# Minibinder design against a YhcH/YjgK/YiaL family protein

The target was a YhcH/YjgK/YiaL family protein from Lactobacillaceae.

Target sequence: MEYRTEDINNFQFEIHEKRLDLHYIVSGEEQIDVSPDTAFVPVTEYNSDRDIQYVKEPSHYNKVILHAGDFVLIGMHEPHRTNGMVDGKSADVRKIVLKLGKE

Starting binder: REVTLTFELEDDDGDENVIRFPVDLDEPPFQQVNTKLPDPTNFRLTFSVGDEVEEASFSVPADAPTEEERLELPDGLWLEIIVPND

All structures and outcomes described here were predicted by computation, and none was measured in an experiment.

## The binder's strands

Trial 1 combined F7Y and W78D and ranked far lower than the starting design. Binder Phe7, in the first strand, had packed against target Leu22 and Leu98. Binder Trp78, in strand 7, had rested on target Arg19, Lys99, Gly101 and Lys102 and shared backbone hydrogen bonds with Gly101. The mutant could not be placed reliably on the target. Trading a broad ring for a short carboxylate may have removed important packing, but the added hydroxyl at position 7 could also have contributed.

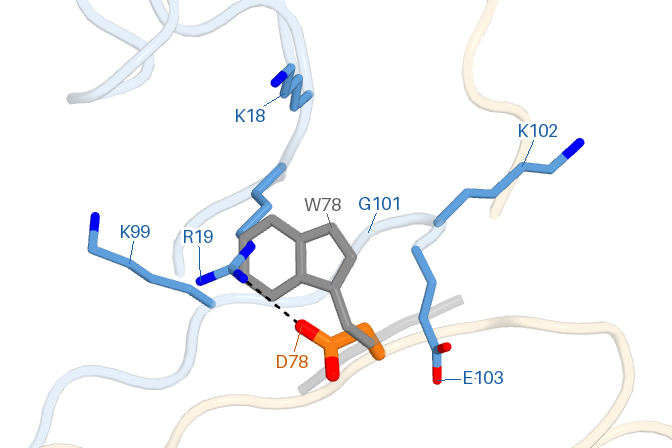
W78D near target Arg19, Lys99, Gly101 and Lys102, with the old side chain in gray, the new one in orange and target residues in blue. The close-ups each come from a single predicted structure, whose polar contacts are dashed; the text goes by what most predictions agree on, which may be fewer bonds.

Trial 2 introduced L9F and A62P, and predicted binding was stronger. Binder Leu9, in the first strand, had only grazed target Tyr24, and neither Phe9 nor loop position 62 held a lasting contact. The neighbors shifted instead: binder Phe7 moved from target Leu22 and Leu98 to Tyr24, while binder Leu5 reached target Phe71. The benefit was probably indirect and could not be assigned to either mutation. This design became the incumbent.

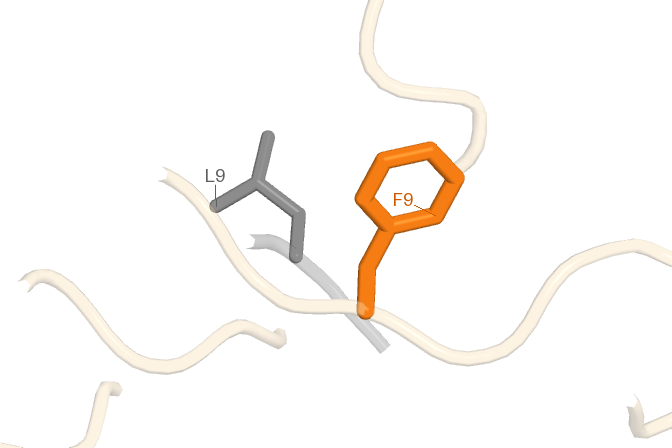
L9F, with the old binder laid onto the new pose and no target residue near enough to draw.

In trial 3, V23I and V60I left the ranking essentially unchanged. In binder strand 2, Val23 had packed against target Leu73, whereas Ile23 only brushed Leu22 and Leu73. In strand 5, Ile60 kept the valine's contact with target Val26 and added Ile96, while binder Asp86 lost a salt bridge to target Arg94. Gains and losses may have cancelled, and the incumbent stayed.

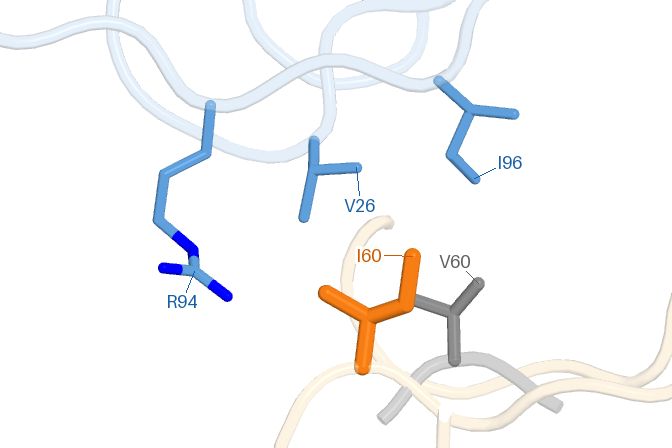
V60I beside target Val26, Arg94 and Ile96.

## Hydrophobic patches on the target's strands

F30E, in trial 4, was predicted to destabilize the complex. Binder Phe30 reached from a loop onto target Val34, Asn62, Val64 and Val72, and glutamate made no sustained contact there. This mostly nonpolar patch apparently suited a ring better than a charged group, which is costly to remove from water.

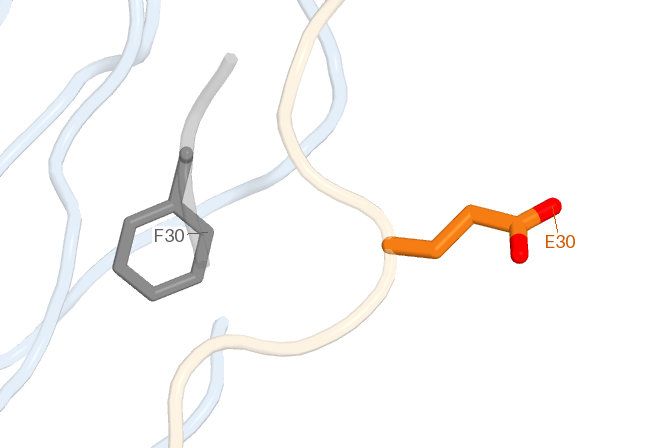
F30E, with the old binder superposed on the new pose and no target residue within drawing range.

Trial 5 tested F7E alone, and predicted binding was much weaker. Binder Phe7 had lain against target Tyr24 and Phe71. Glutamate still touched Tyr24 and even formed a hydrogen bond with it, but lost Phe71, and binder Thr35 lost its backbone pairing with target Gly69. The new polar contact seemed a poor substitute for aromatic packing.

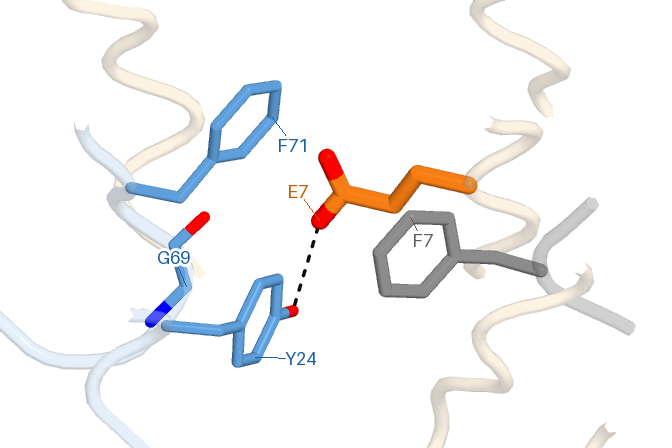
F7E among target Tyr24, Gly69 and Phe71.

With L25G and E80V, trial 6 ranked far below the incumbent. Binder Leu25, in a loop, had covered target Leu20 and Leu100, and binder Glu80, in strand 7, had packed and paired its backbone with target Lys99. No dependable binding pose emerged for the mutant. Glycine removed a hydrophobic side chain and valine removed a negative charge beside a lysine, so either could have been responsible.

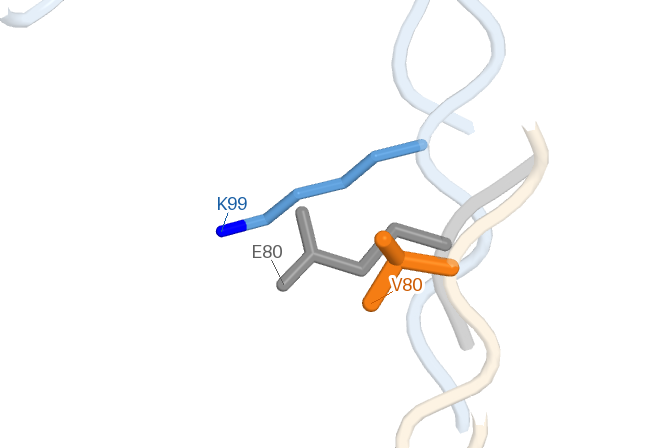
E80V next to target Lys99.

Trial 7 made the mutation T35Q, which weakened predicted binding. Binder Thr35, in the loop after strand 3, had packed against target Tyr24, Gly69 and Phe71 and hydrogen-bonded to the Gly69 backbone. Glutamine only skimmed Gly69 and Asp70, although binder Leu37 picked up Tyr24. The compact threonine, offering both a hydroxyl and a methyl group, probably fitted this spot better than a long amide.

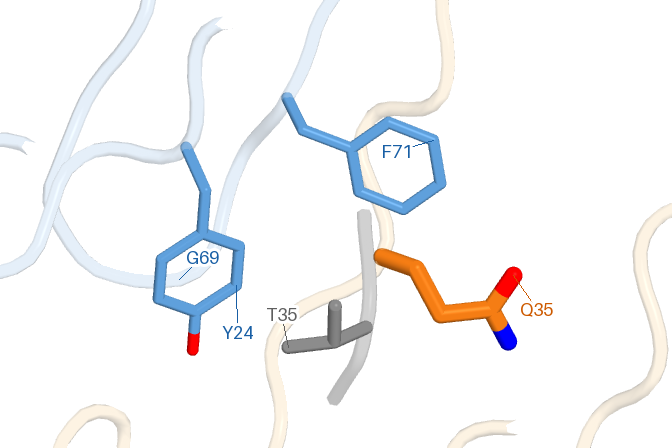
T35Q near target Tyr24, Gly69 and Phe71.

## Binder strand 3 and the loop before it

Together, P29R and Q32E in trial 8 were predicted to stabilize the complex. Binder Pro29 had packed against target Leu20 and Gly75, while Arg29 lightly touched Leu73, Gly75 and Glu78. In strand 3, Glu32 kept target Val64 but gave up the glutamine's contacts with Ile65 and Leu66. Binder Pro28 now reached target Leu20, and the backbone of binder Phe30 gained a hydrogen bond to target Glu78. A resettled loop may explain the gain, though the mutations were not separated. Both were carried into the new incumbent.

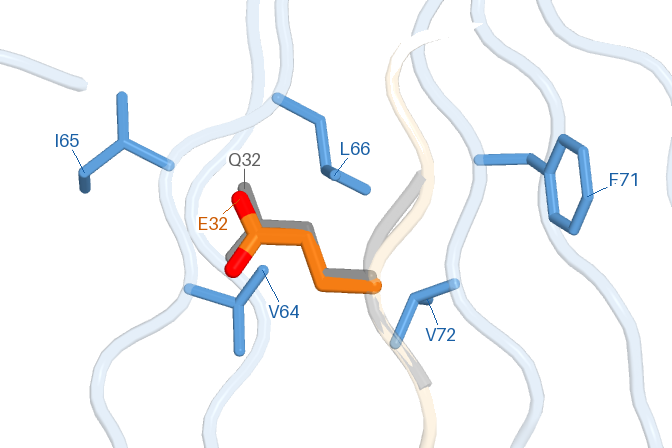
Q32E with target Val64, Ile65, Leu66, Phe71 and Val72.

E32W made no appreciable difference to predicted binding in trial 9 and was not kept. Tryptophan retained the glutamate's contact with target Val64 and added Leu66, but binder Val23 lost target Leu73 and binder Thr35 lost its packing on target Gly69. Position 32 appeared tolerant of very different side chains.

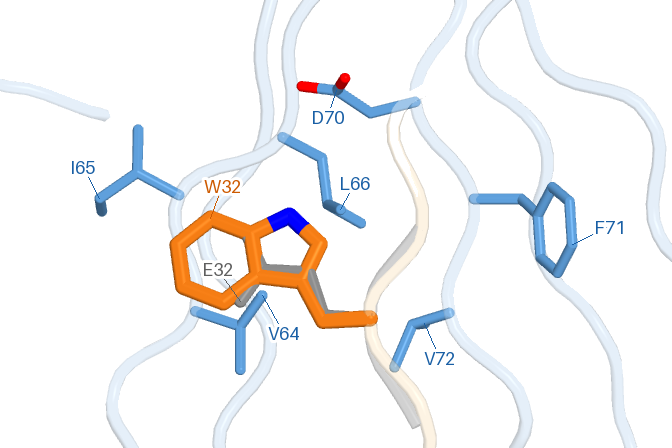
E32W beside target Val64, Ile65, Leu66 and Phe71.

Trial 10 paired R29Y with D75A, and predicted binding became far weaker. Binder Tyr29 replaced the arginine's glancing contacts with a backbone hydrogen bond to target Gly75. In another binder loop, Ala75 lost the aspartate's faint contact with target Lys102. Binder Pro28 also left target Leu20, and binder Val33 lost its backbone pairing with target Phe71. Disturbed strand pairing was a plausible cause, but which mutation produced it remained unclear.

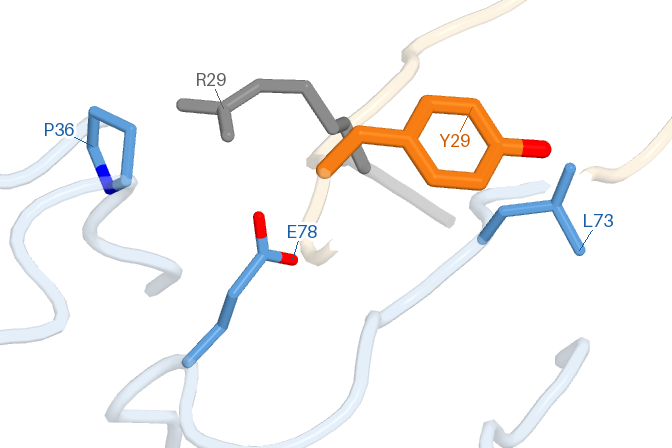
R29Y near target Pro36, Leu73 and Glu78.

## Around target Phe71 and Leu20

Trial 11, carrying F7L and N85S, ranked lower than the incumbent. Binder Leu7 made only marginal contact with target Phe71, where phenylalanine had engaged both Tyr24 and Phe71. Near the binder's C-terminus, Ser85 preserved the asparagine's backbone hydrogen bond to target Arg94. Binder Thr35 also lost packing on target Tyr24 and Gly69. The contacts pointed toward the missing ring at position 7, although N85S was not tested alone.

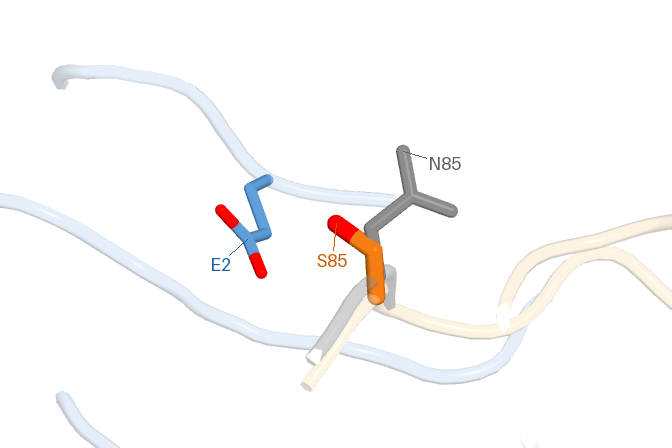
N85S next to target Glu2.

In trial 12, R1Y and P28H were predicted to destabilize the complex considerably. Tyr1, at the binder's N-terminus, packed against target Lys102 and removed the arginine's like-charge encounter with it. Binder His28 kept the proline's contact with target Leu20 but not Gly75, and binder Thr35 slipped off target Tyr24 and Gly69. Histidine may have been too bulky for this loop position, but the contacts did not fully explain so large a drop.

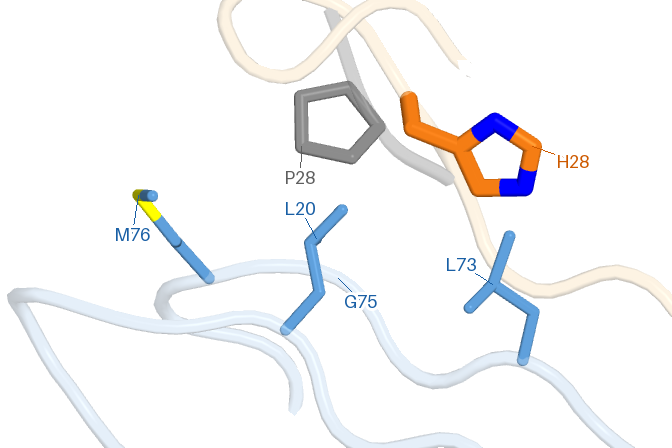
P28H among target Leu20, Leu73, Gly75 and Met76.

Predicted binding was weaker with F21W, the mutation in trial 13. Both rings packed from binder strand 2 against target Phe71, and no other contact changed. The larger indole brought no new partner, and the contacts left the decline unexplained.

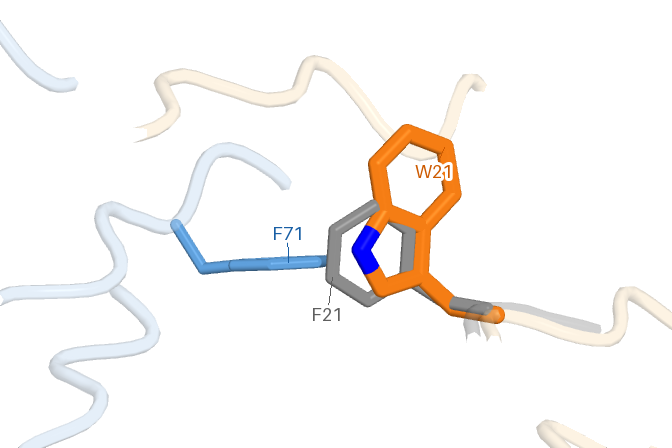
F21W beside target Phe71.

Trial 14 introduced P28A, and predicted binding was much stronger. Like histidine, binder Ala28 kept target Leu20 and lost Gly75, so that contact change alone could not account for the outcome. Binder Leu25 gained target Gly101, binder Asp26 formed a salt bridge with target Lys102, and binder Leu5 reached target Leu98, while binder Val23 lost target Leu73. A small residue free of proline's backbone constraint may have let the loop settle more favorably. This design became the incumbent.

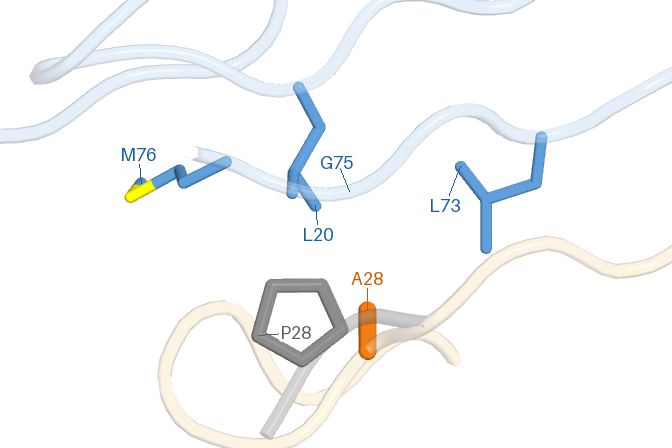
P28A with target Leu20, Leu73, Gly75 and Met76.

## Backbone pairing and the flanking loops

The combination of V33L and P84I in trial 15 ranked much lower. In binder strand 3, Leu33 kept the valine's packing and backbone pairing with target Phe71. Binder Pro84, just past strand 7, had nestled against target Val26, Arg94, Lys95 and Ile96. Isoleucine retained only Lys95 of these, adding a backbone hydrogen bond to it and packing on target Tyr3. Binder Phe7 lost target Tyr24 and binder Phe21 lost target Phe71. Either mutation might have loosened this aromatic cluster.

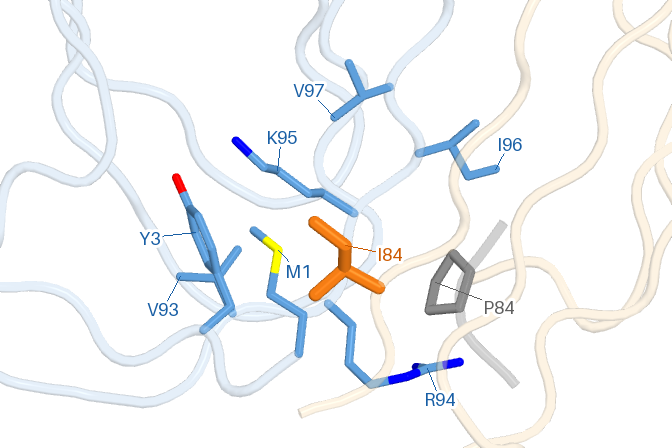
P84I near target Met1, Tyr3, Arg94, Lys95 and Ile96.

Trial 16 brought L25P and P38A, with far weaker predicted binding. Binder Leu25 had spanned target Leu20, Leu100 and Gly101, whereas proline touched Met76 instead, and binder Ala28 lost target Leu20. Binder loop position 38 had no persistent contact before or after. As with L25G, losing the leucine was a likely cause, though both substitutions came with a second mutation.

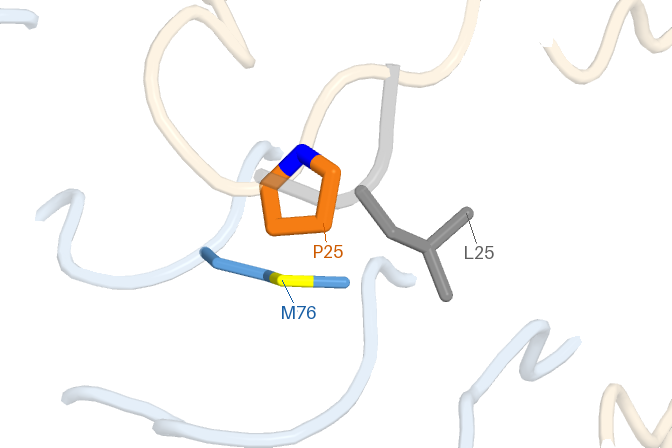
L25P beside target Met76, with the old binder laid onto the new pose.

F7M and T35S, in trial 17, were predicted to destabilize the complex strongly. Binder Met7 kept target Phe71 but lost Tyr24. Binder Ser35 still hydrogen-bonded to the backbone of target Gly69 and added a bond to Asp70, but lost the threonine's packing on Tyr24 and Phe71 and its backbone pairing with Gly69. Both mutations thinned the cover over the same target rings, which probably outweighed the new polar contact.

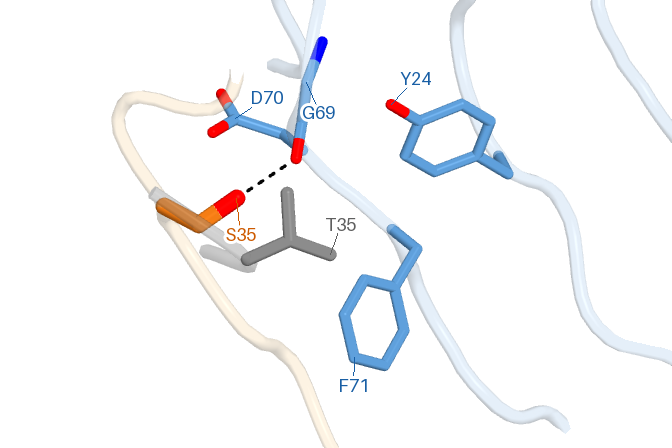
T35S among target Tyr24, Gly69, Asp70 and Phe71.

## The interface as a whole

The best design was the incumbent from trial 14, carrying L9F, P28A, P29R, Q32E and A62P. It ranked far higher than the start, and its interface was predicted with confidence.

Final binder: REVTLTFEFEDDDGDENVIRFPVDLDEARFQEVNTKLPDPTNFRLTFSVGDEVEEASFSVPPDAPTEEERLELPDGLWLEIIVPND

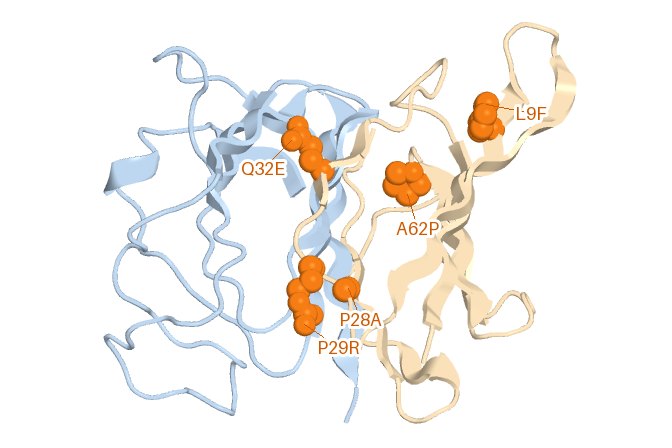
The whole final complex, with the target in pale blue, the binder in pale orange and side chains that differ from the start as orange spheres.

The predictions favored hydrophobic cover over the target's strands, flanked by backbone pairing. Single mutations supported binder Phe7 on target Tyr24 and Phe71, binder Phe30 on the patch around target Val64 and Val72, and the compact Thr35 beside target Gly69. Phenylalanine was preferred to tryptophan at binder position 21, and alanine to proline at 28, while position 32 was permissive.

With less certainty, since they were changed only in pairs, the predictions favored keeping binder Leu25 over target Leu20 and Leu100, binder Trp78 and Glu80 along target Lys99, and binder Pro84 against target Val26 and Ile96. In the final model, binder strand 3 paired with target Phe71 and Leu73, and strand 7 with target Val97, Lys99 and Gly101. Binder Asp26 formed a salt bridge with target Lys102, as did binder Glu68 and Glu80 with target Lys99.

The changes to avoid, by these predictions, were charged replacements for the rings at binder positions 7 and 30, a long side chain at 35, and probably bulk at 28 or loss of the leucine at 25. New hydrogen bonds did not make up for lost packing in the designs that traded one for the other at positions 7, 35 and 84.